Designing a Minibinder for Malonate Decarboxylase Acyl Carrier Protein

The target is the malonate decarboxylase acyl carrier protein from Pseudomonadota: METLSFEFPAGQPPKGRALVGVVGSGDLEVLLEPGSPGKLSIQVVTSVNGASLRWKHLFERMFDGQTPPALSIDIHDFGATPGVVRLRLEQGFEEIGHD

The starting design is an 82-residue minibinder: QNANEIRTITDKNGDPVTTIHSAAVQRIIKPVGAILDAGKDHRKENEALLKKLEADAKKLSPAQRRMAEQGIRIIKRLLREQ

Predicted structure:
């Protein structure tokens, strides 16, 4: 089990929070909360060791050159593929912004 | 496990946060993840899966349908932008 941390530049914090995903094999649970203005912080607790570069690359593809909301994101991963990770993050962003 | 549950999570300030969460509702859109993994090279197959999800969504409870429709919007947007 590994704990990974990532930070990206961001805009303003939203008002709401969201919990998405599923505790179960091949999925992840994602908690999104308002963060400090200007910063997107991500913590990943994963059951899959040695995958830090894959997480980094996925987040860089999503957030480099962007201005996401300022969030504190907590991820508990149970072996999700990159597509499932992206889905759950996009769910969370949509819930925070619209619902 | 797979039912609605009340979840209490500690936020970054150490305060408890309580939310309602349904694994059954969340699982409805998990197949969309496979579409994102496959990418543009499987466009025809991804469109067929999206049509099936749209049709199946009409048979769901209101909460499950809203989740399914949200997932469908997300994947259509992301595939169009990639």
């Amino acid at each position: 089990m590994e704990t990974l941390s990532f930070e990206f530049p961001a805009g303003q914090p939203p008002k709401g929070r969201a919990l998405v995903g599923v505790v179960g094999s091949g999925d992840l649970e994602v908690l999104l909360e308002p963060g400090s203005p200007g910063k997107l912080s991500i913590q990943v607790v994963t059951s899959v060791n040695g995958a830090s570069l894959r997480w980094k690359h996925l987040f860089e593809r999503m957030f480099d050159g962007q201005t996401p909301p300022a969030l504190s994101i907590d991820i508990h991963d149970f072996g999700a593929t990159p597509g499932v990770v992206r889905l759950r993050l996009e769910q969370g962003f949509e819930e925070i912004g619209h619902d | 496990q797979n039912a609605n549950e009340i979840r209490t999570i500690t936020d970054k300030n150490g305060d408890p946060v309580t939310t309602i969460h349904s694994a059954a509702v969340q699982r409805i859109i998990k197949p969309v993840g496979a579409i994102l993994d496959a990418g543009k090279d499987h466009r025809k197959e991804n469109e067929a899966l999206l049509k099936k999800l749209e049709a199946d969504a009409k048979k769901l409870s209101p909460a499950q349908r809203r989740m399914a429709e949200q997932g469908i919007r997300i994947i259509k947007r992301l595939l169009r932008e990639q």

The site has two parts. The binder's two strands lie against a target surface that includes Arg17, Leu19, Glu29 and Leu31. Binder helices 1 and 3 meet a target helix that begins at Pro82 and presents hydrophobic Val84 and Leu87, followed by acidic Glu90 and Glu94.

All structures and binding effects here are computed predictions, and none comes from experiment. Each mutant carries replacements in the binder and is compared with the template, the best design so far, which is initially the starting design.

1. Problem: Gly33 in helix 1 only grazes target Gly83, Val84 and Leu87. What does Gly33Glu do? Solution: It is predicted to be damaging. No reliable binding arrangement emerges, but a charged side chain plausibly fits poorly so close to a nonpolar stretch of the target helix.

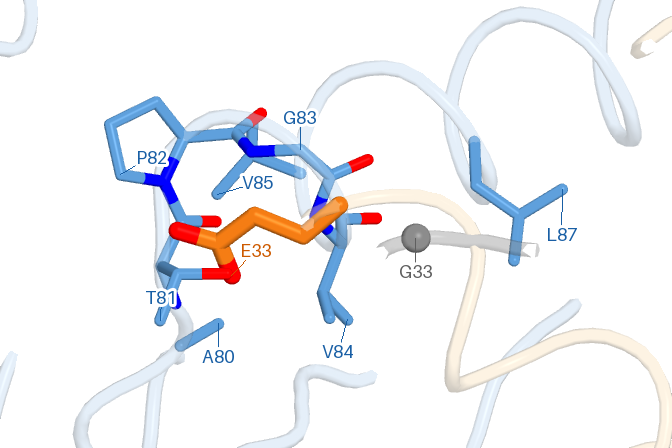
Gly33Glu is overlaid on the template's pose near target Gly83, Val84 and Leu87, with the old residue gray, the new one orange and the target blue. Each close-up shows one of several predicted models, with close polar atoms joined by dashes; the text follows the consensus of the predictions, so the two can differ.

2. Problem: Asp37 in helix 1 hydrogen-bonds to target Thr81 and the backbone of target Gly83. How does Asp37Phe fare? Solution: It is predicted to be tolerated, and the template stays. The ring rests against target Pro82, Gly83 and Arg86, so new packing may compensate for the lost hydrogen bonds.

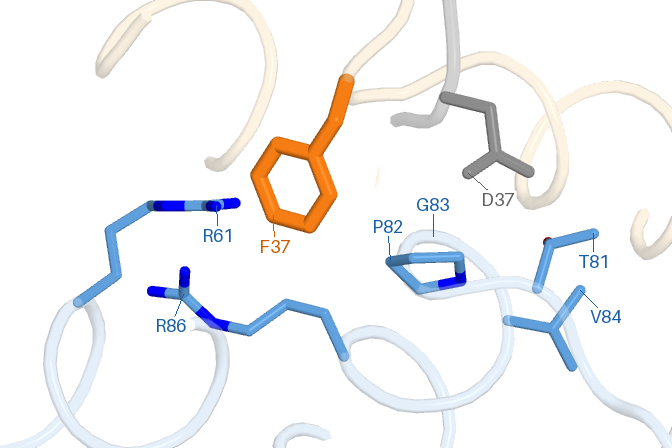
Asp37Phe is shown with target Thr81, Pro82, Gly83 and Arg86.

3. Problem: What about Asp37Asn, which brings an amide to the same contacts with target Thr81 and Gly83? Solution: The calculation disfavors it, and the binder's placement becomes uncertain. Aspartate's negative charge probably suits the exposed backbone NH groups at the start of the target helix. Asparagine has neither that charge nor phenylalanine's broad packing surface.

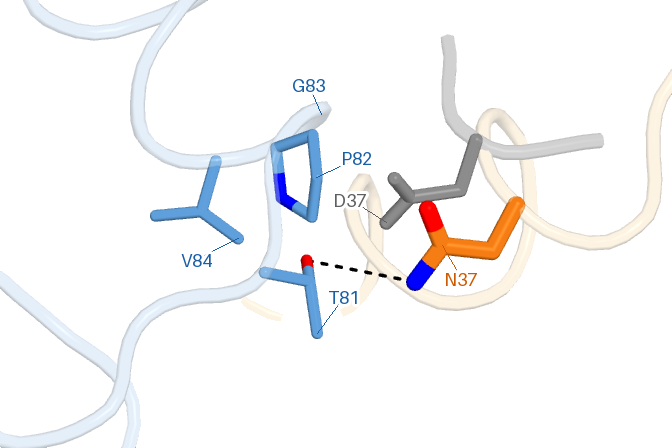
Asp37Asn appears beside target Thr81, Pro82 and Gly83.

4. Problem: Arg27 in helix 1 leans on target Val22. What follows from reversing its charge with Arg27Glu? Solution: Predicted binding is essentially unchanged, so the template remains. Glutamate finds no lasting partner, which suggests that the arginine's contact contributes little.

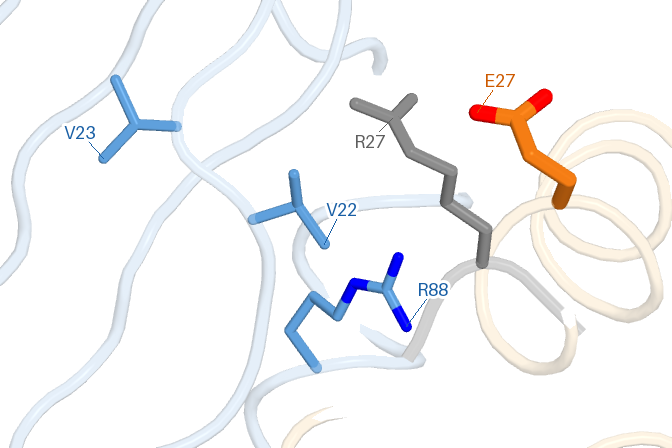
Arg27Glu is drawn with target Val22, Val23 and Arg88.

5. Problem: Binder Gly33 lies near target Gly83, Val84 and Leu87, while Ile74 in helix 3 sits against target Glu90, Gln91 and Glu94. How do Gly33Ala and Ile74Met perform together? Solution: The mutant underperforms in silico and yields no trustworthy complex. The added methyl may crowd the interface, or flexible methionine may fit less well than isoleucine, but the effects cannot be separated.

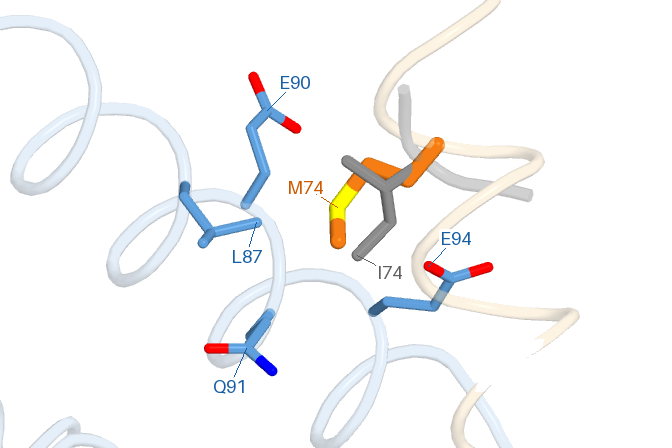
Ile74Met is shown among target Leu87, Glu90, Gln91 and Glu94.

6. Problem: Return to binder Arg27, beside target Val22. What does the large aromatic ring of Arg27Trp do? Solution: The calculation is indifferent, and arginine is kept. Tryptophan makes no persistent target contact, while binder Gln26 switches its side-chain hydrogen bond from target Arg88 to Asp27. Position 27 appears peripheral.

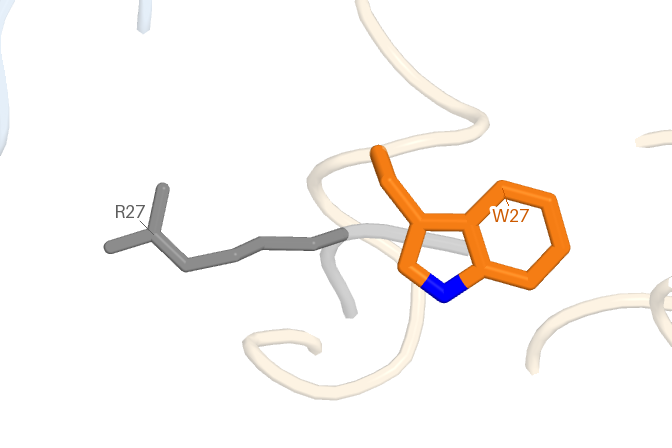
Arg27Trp is shown with the template overlaid on the new pose and no target residue near enough to draw.

7. Problem: Ile9 in strand 1 touches target Leu19 and Leu31. What is the effect of Ile9Glu? Solution: The mutant performs about as well in silico, leaving the template in place. Glutamate holds no steady contact, but the binder shifts, and its Thr18 and Ile20 form backbone hydrogen bonds along target Arg17 and Leu19. This strand pairing may offset the lost hydrophobic contact.

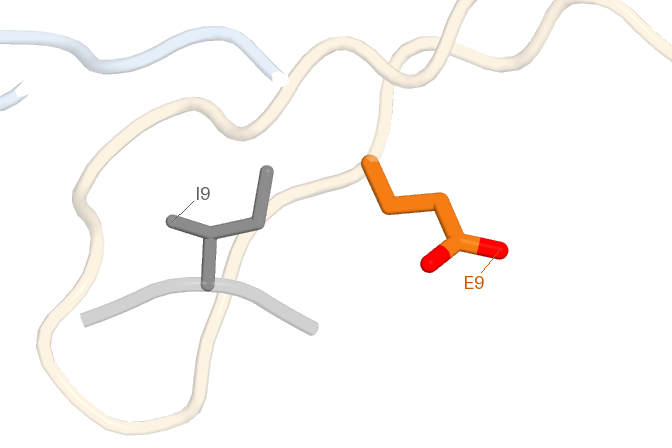
Ile9Glu appears with the template overlaid on the new pose and no target residue within drawing range.

8. Problem: Val17 in strand 2 contacts target Arg17, and Leu36 in helix 1 contacts target Gly83 and Arg86. What happens with Val17Ala plus Leu36Ile? Solution: The pair is predicted to be tolerated but is not carried forward. Alanine only brushes the target, and isoleucine retains target Gly83. New hydrogen bonds from binder Thr8 to target Glu29 and His76 may balance the reduced packing.

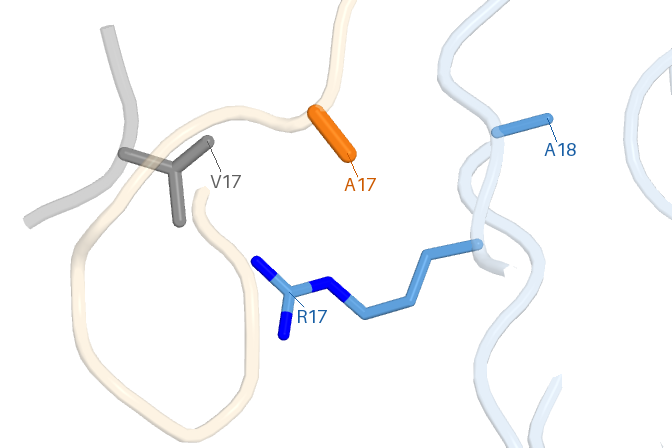
Val17Ala is shown near target Arg17 and Ala18, with the template overlaid on the new pose.

9. Problem: Binder Val17 meets target Arg17, and binder Asp37 bonds to target Thr81 and Gly83. How does Val17Gly with Asp37Ser compare? Solution: It is predicted to diminish binding. The modelled complex is too uncertain to interpret. Glycine may loosen the strand, and serine removes the charge at the target helix's start, so either could be responsible.

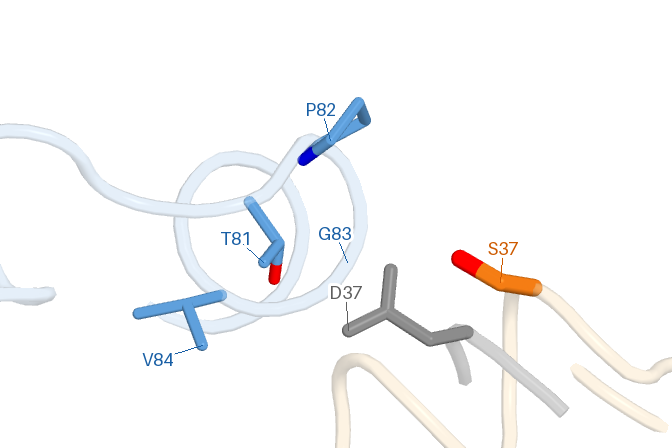
Asp37Ser is drawn beside target Thr81, Pro82 and Gly83.

10. Problem: Arg73 in helix 3 forms a salt bridge with target Glu94. What does Arg73Gln change? Solution: This replacement is disfavored by the calculation, with no dependable pose. Shorter, neutral glutamine cannot form a salt bridge, so charge pairing with this acidic face probably helps position the binder.

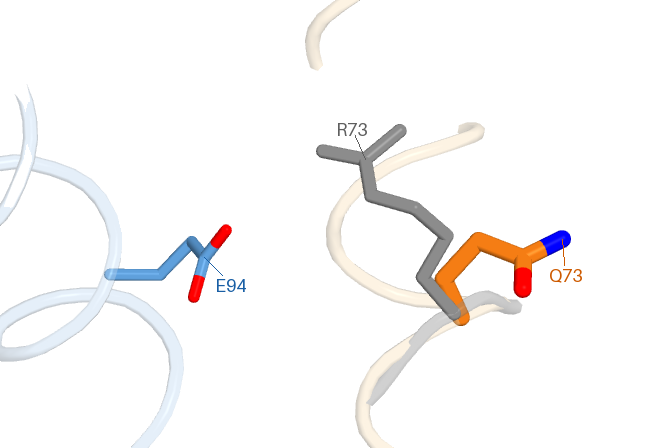
Arg73Gln is shown with target Glu94.

11. Problem: Arg7 in strand 1 lies on target Leu19 and pairs with target Glu29, while binder Asp37 bonds to target Thr81 and Gly83. What comes of combining Arg7Trp and Asp37Phe? Solution: The combination is predicted to be severely damaging, and the binder cannot be placed with confidence. Because Asp37Phe alone is tolerated, suspicion falls on tryptophan's bulk or missing charge, although losing both polar anchors together may also matter.

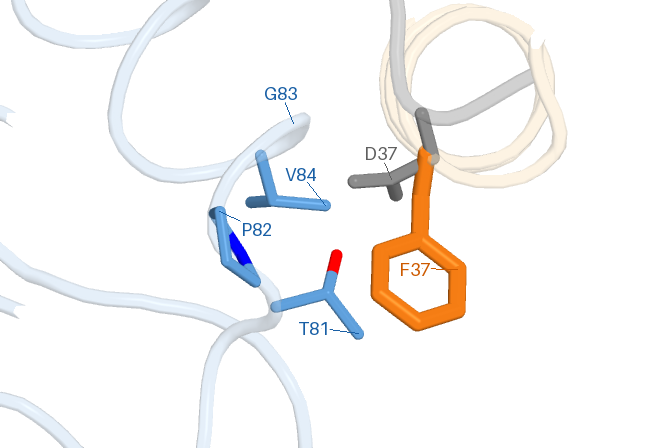
Asp37Phe appears with target Thr81, Pro82, Gly83 and Val84.

12. Problem: His21 in a binder loop hydrogen-bonds to the backbone of target Gly21, and Gln70 in helix 3 bonds to target Glu94. How do His21Trp and Gln70Arg fare together? Solution: Predicted binding hardly moves, and the template stands. Neither new side chain engages the target steadily. Fresh hydrogen bonds, from binder Arg7 to target Gly21 and binder Pro16 to target Arg17, may compensate.

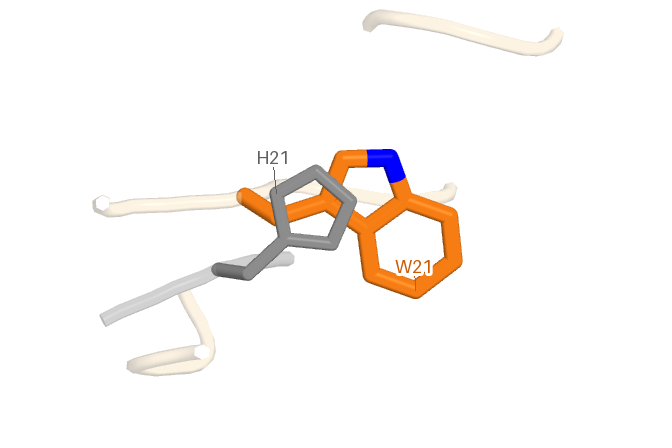
His21Trp is shown with the template overlaid on the new pose and no target residue close enough to include.

13. Problem: Binder Leu36 rests against target Gly83 and Arg86. What does Leu36Ala do? Solution: It is predicted to be tolerated, though it is not adopted. Alanine just reaches target Gly83, and binder Gln70 gains contact with target Gln91. A large side chain seems dispensable at position 36.

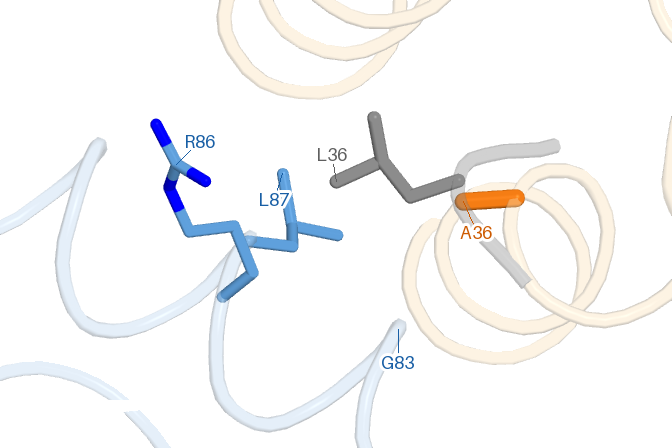
Leu36Ala is drawn with target Gly83, Arg86 and Leu87.

14. Problem: Lys30 in helix 1 hydrogen-bonds to the backbone of target Ser25 and Gly26 and lies against target Asp27 and Val84. How does Lys30Leu compare? Solution: It is predicted to boost binding greatly and becomes the template. Leucine gives up the hydrogen bonds but keeps both packing partners, and binder Gln26 gains a hydrogen bond to target Asp27. Leucine probably covers target Val84 without the cost of stripping water from a charged amine.

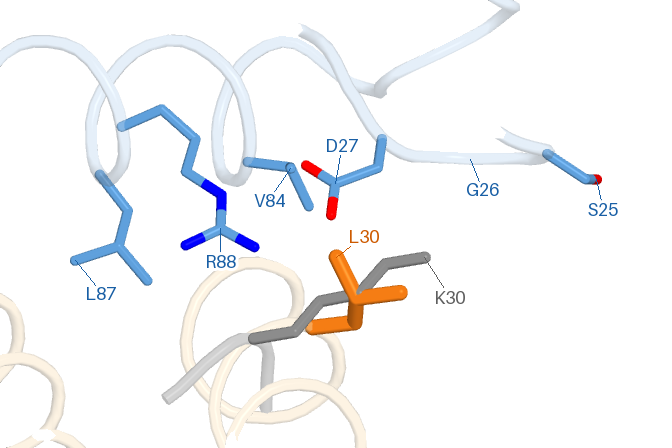
Lys30Leu is shown among target Ser25, Gly26, Asp27 and Val84.

15. Problem: In this template, binder Ile74 nestles among target Leu87, Glu90, Gln91 and Glu94. What is the effect of Ile74Phe? Solution: The mutant underperforms badly in silico. No credible complex is available to inspect, but the rigid ring is plausibly too large for a space that suits isoleucine.

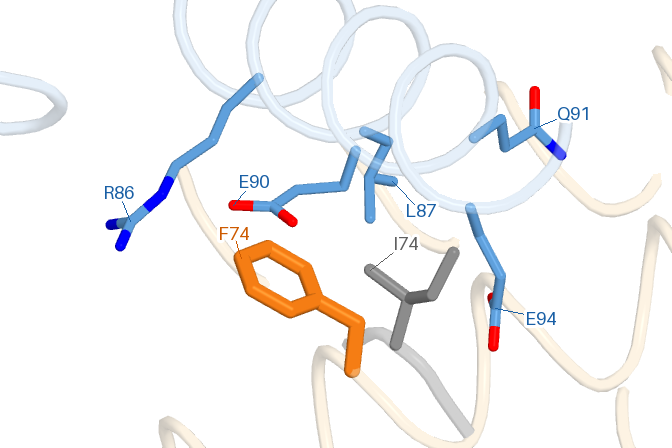
Ile74Phe appears with target Leu87, Glu90, Gln91 and Glu94.

16. Problem: Binder Gln70 now touches target Gln91 and hydrogen-bonds to target Glu94. What does Gln70Arg do alone? Solution: It is predicted to diminish binding. Despite its opposite charge, arginine only skims target Glu94, so glutamine's reach probably fits better. Its tolerance in mutant 12, with another template and a second replacement, suggests that the cost depends on context.

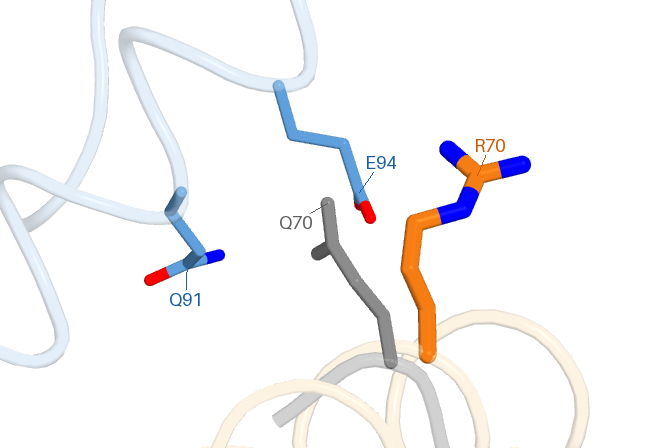
Gln70Arg is drawn beside target Gln91 and Glu94.

17. Problem: Ile75 in helix 3 presses against target Leu87. What follows from Ile75Ala? Solution: The calculation favors it, and it joins Lys30Leu in the template. Alanine scarcely reaches target Leu87, but binder Arg66 gains a salt bridge and binder Gln70 a hydrogen bond to target Glu95. The backbone of binder Met67 also bonds to target Gln91. Removing bulk may let helix 3 settle more favorably along the target.

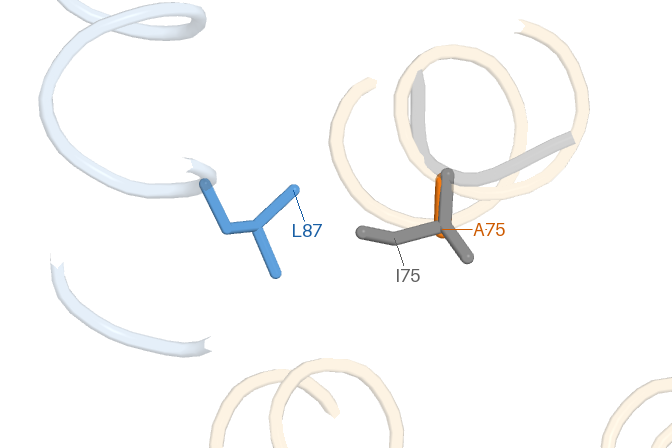
Ile75Ala is shown with target Leu87.

18. Problem: Binder Gly33 still makes only glancing contact with target Gly83, Val84 and Leu87. How does Gly33Tyr perform? Solution: It is predicted to be damaging. Tyrosine hydrogen-bonds to target Asp27 and Arg88 and lies against target Val84 and Leu87. However, binder Ile29 loses target Leu87 and Arg88, and binder Leu30 loses target Asp27. The ring seems to gain contacts at its neighbors' expense, consistent with glycine allowing the helices a close approach.

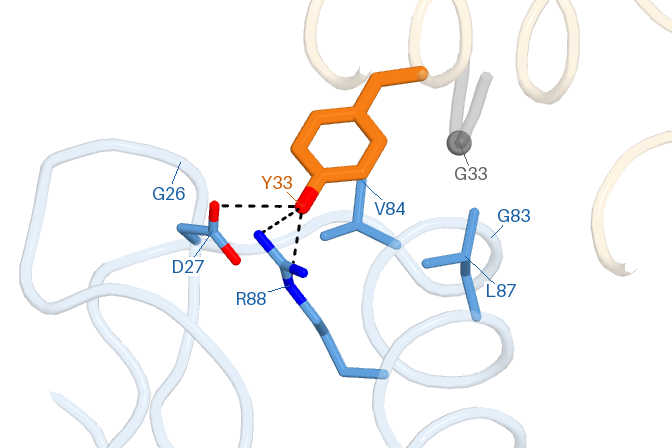
Gly33Tyr appears among target Asp27, Val84, Leu87 and Arg88.

19. Problem: Binder Ile9 contacts target Leu19, and Val32 in helix 1 contacts target Leu87. What do Ile9Leu and Val32Leu do together? Solution: This mutant outperforms the template in silico and takes its place. Both leucines keep the same partners, so the contacts do not explain the gain. A closer hydrophobic fit is possible, but neither replacement can be credited alone.

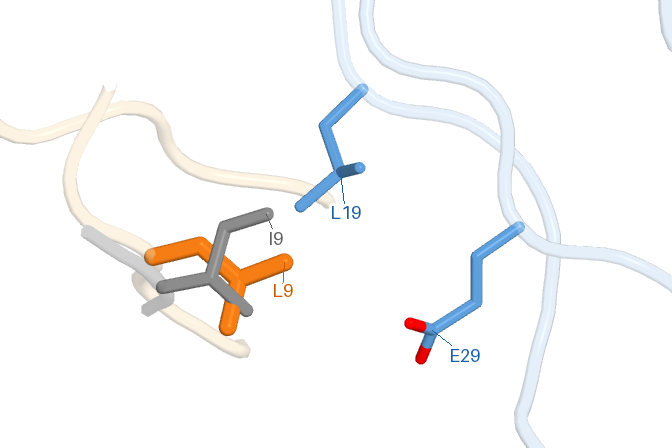
Ile9Leu is drawn with target Leu19 and Glu29.

The best design overall carries Ile9Leu, Lys30Leu, Val32Leu and Ile75Ala. It far outperforms the starting design in silico, and its interface is modelled with confidence.

Its sequence is: QNANEIRTLTDKNGDPVTTIHSAAVQRIILPLGAILDAGKDHRKENEALLKKLEADAKKLSPAQRRMAEQGIRIAKRLLREQ

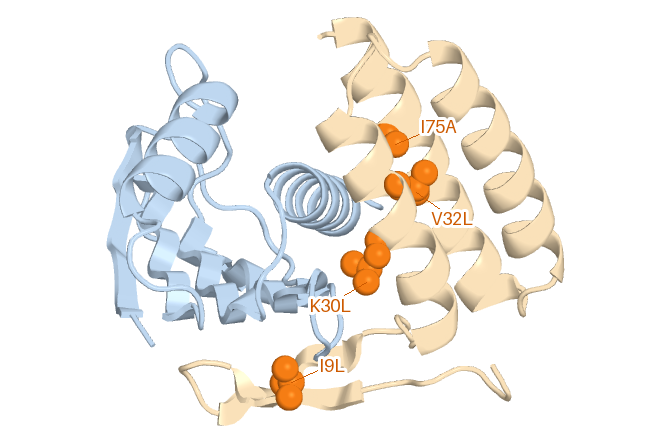
The final complex shows the target in pale blue and the binder in pale orange, with side chains that differ from the start as orange spheres.

What, then, does this target want from a binder? The predictions favor aliphatic side chains over its hydrophobic patches. Binder Ile29, Leu30, Leu32 and Ile74 cover the region around target Val84 and Leu87, while binder Leu9 and Val17 cover target Leu19. Leucine at binder position 30 brings the largest predicted gain. Small residues matter too, with glycine favored at binder position 33 and alanine at 75.

Around this core, the favored design keeps its polar anchors. Binder Arg7, Arg73 and Arg77 pair with target Glu29, Glu94 and Glu90, respectively, and binder Gln70 hydrogen-bonds along the target helix. Binder Asp37 caps that helix's start, where phenylalanine is also tolerated. Binder positions 27 and 36 appear permissive.

The predictions argue against glutamate or tyrosine at binder position 33, asparagine at 37, glutamine at 73 and phenylalanine at 74. Arginine at 70 is disfavored on its own, and tryptophan at 7 is suspect, although it is tested only in combination.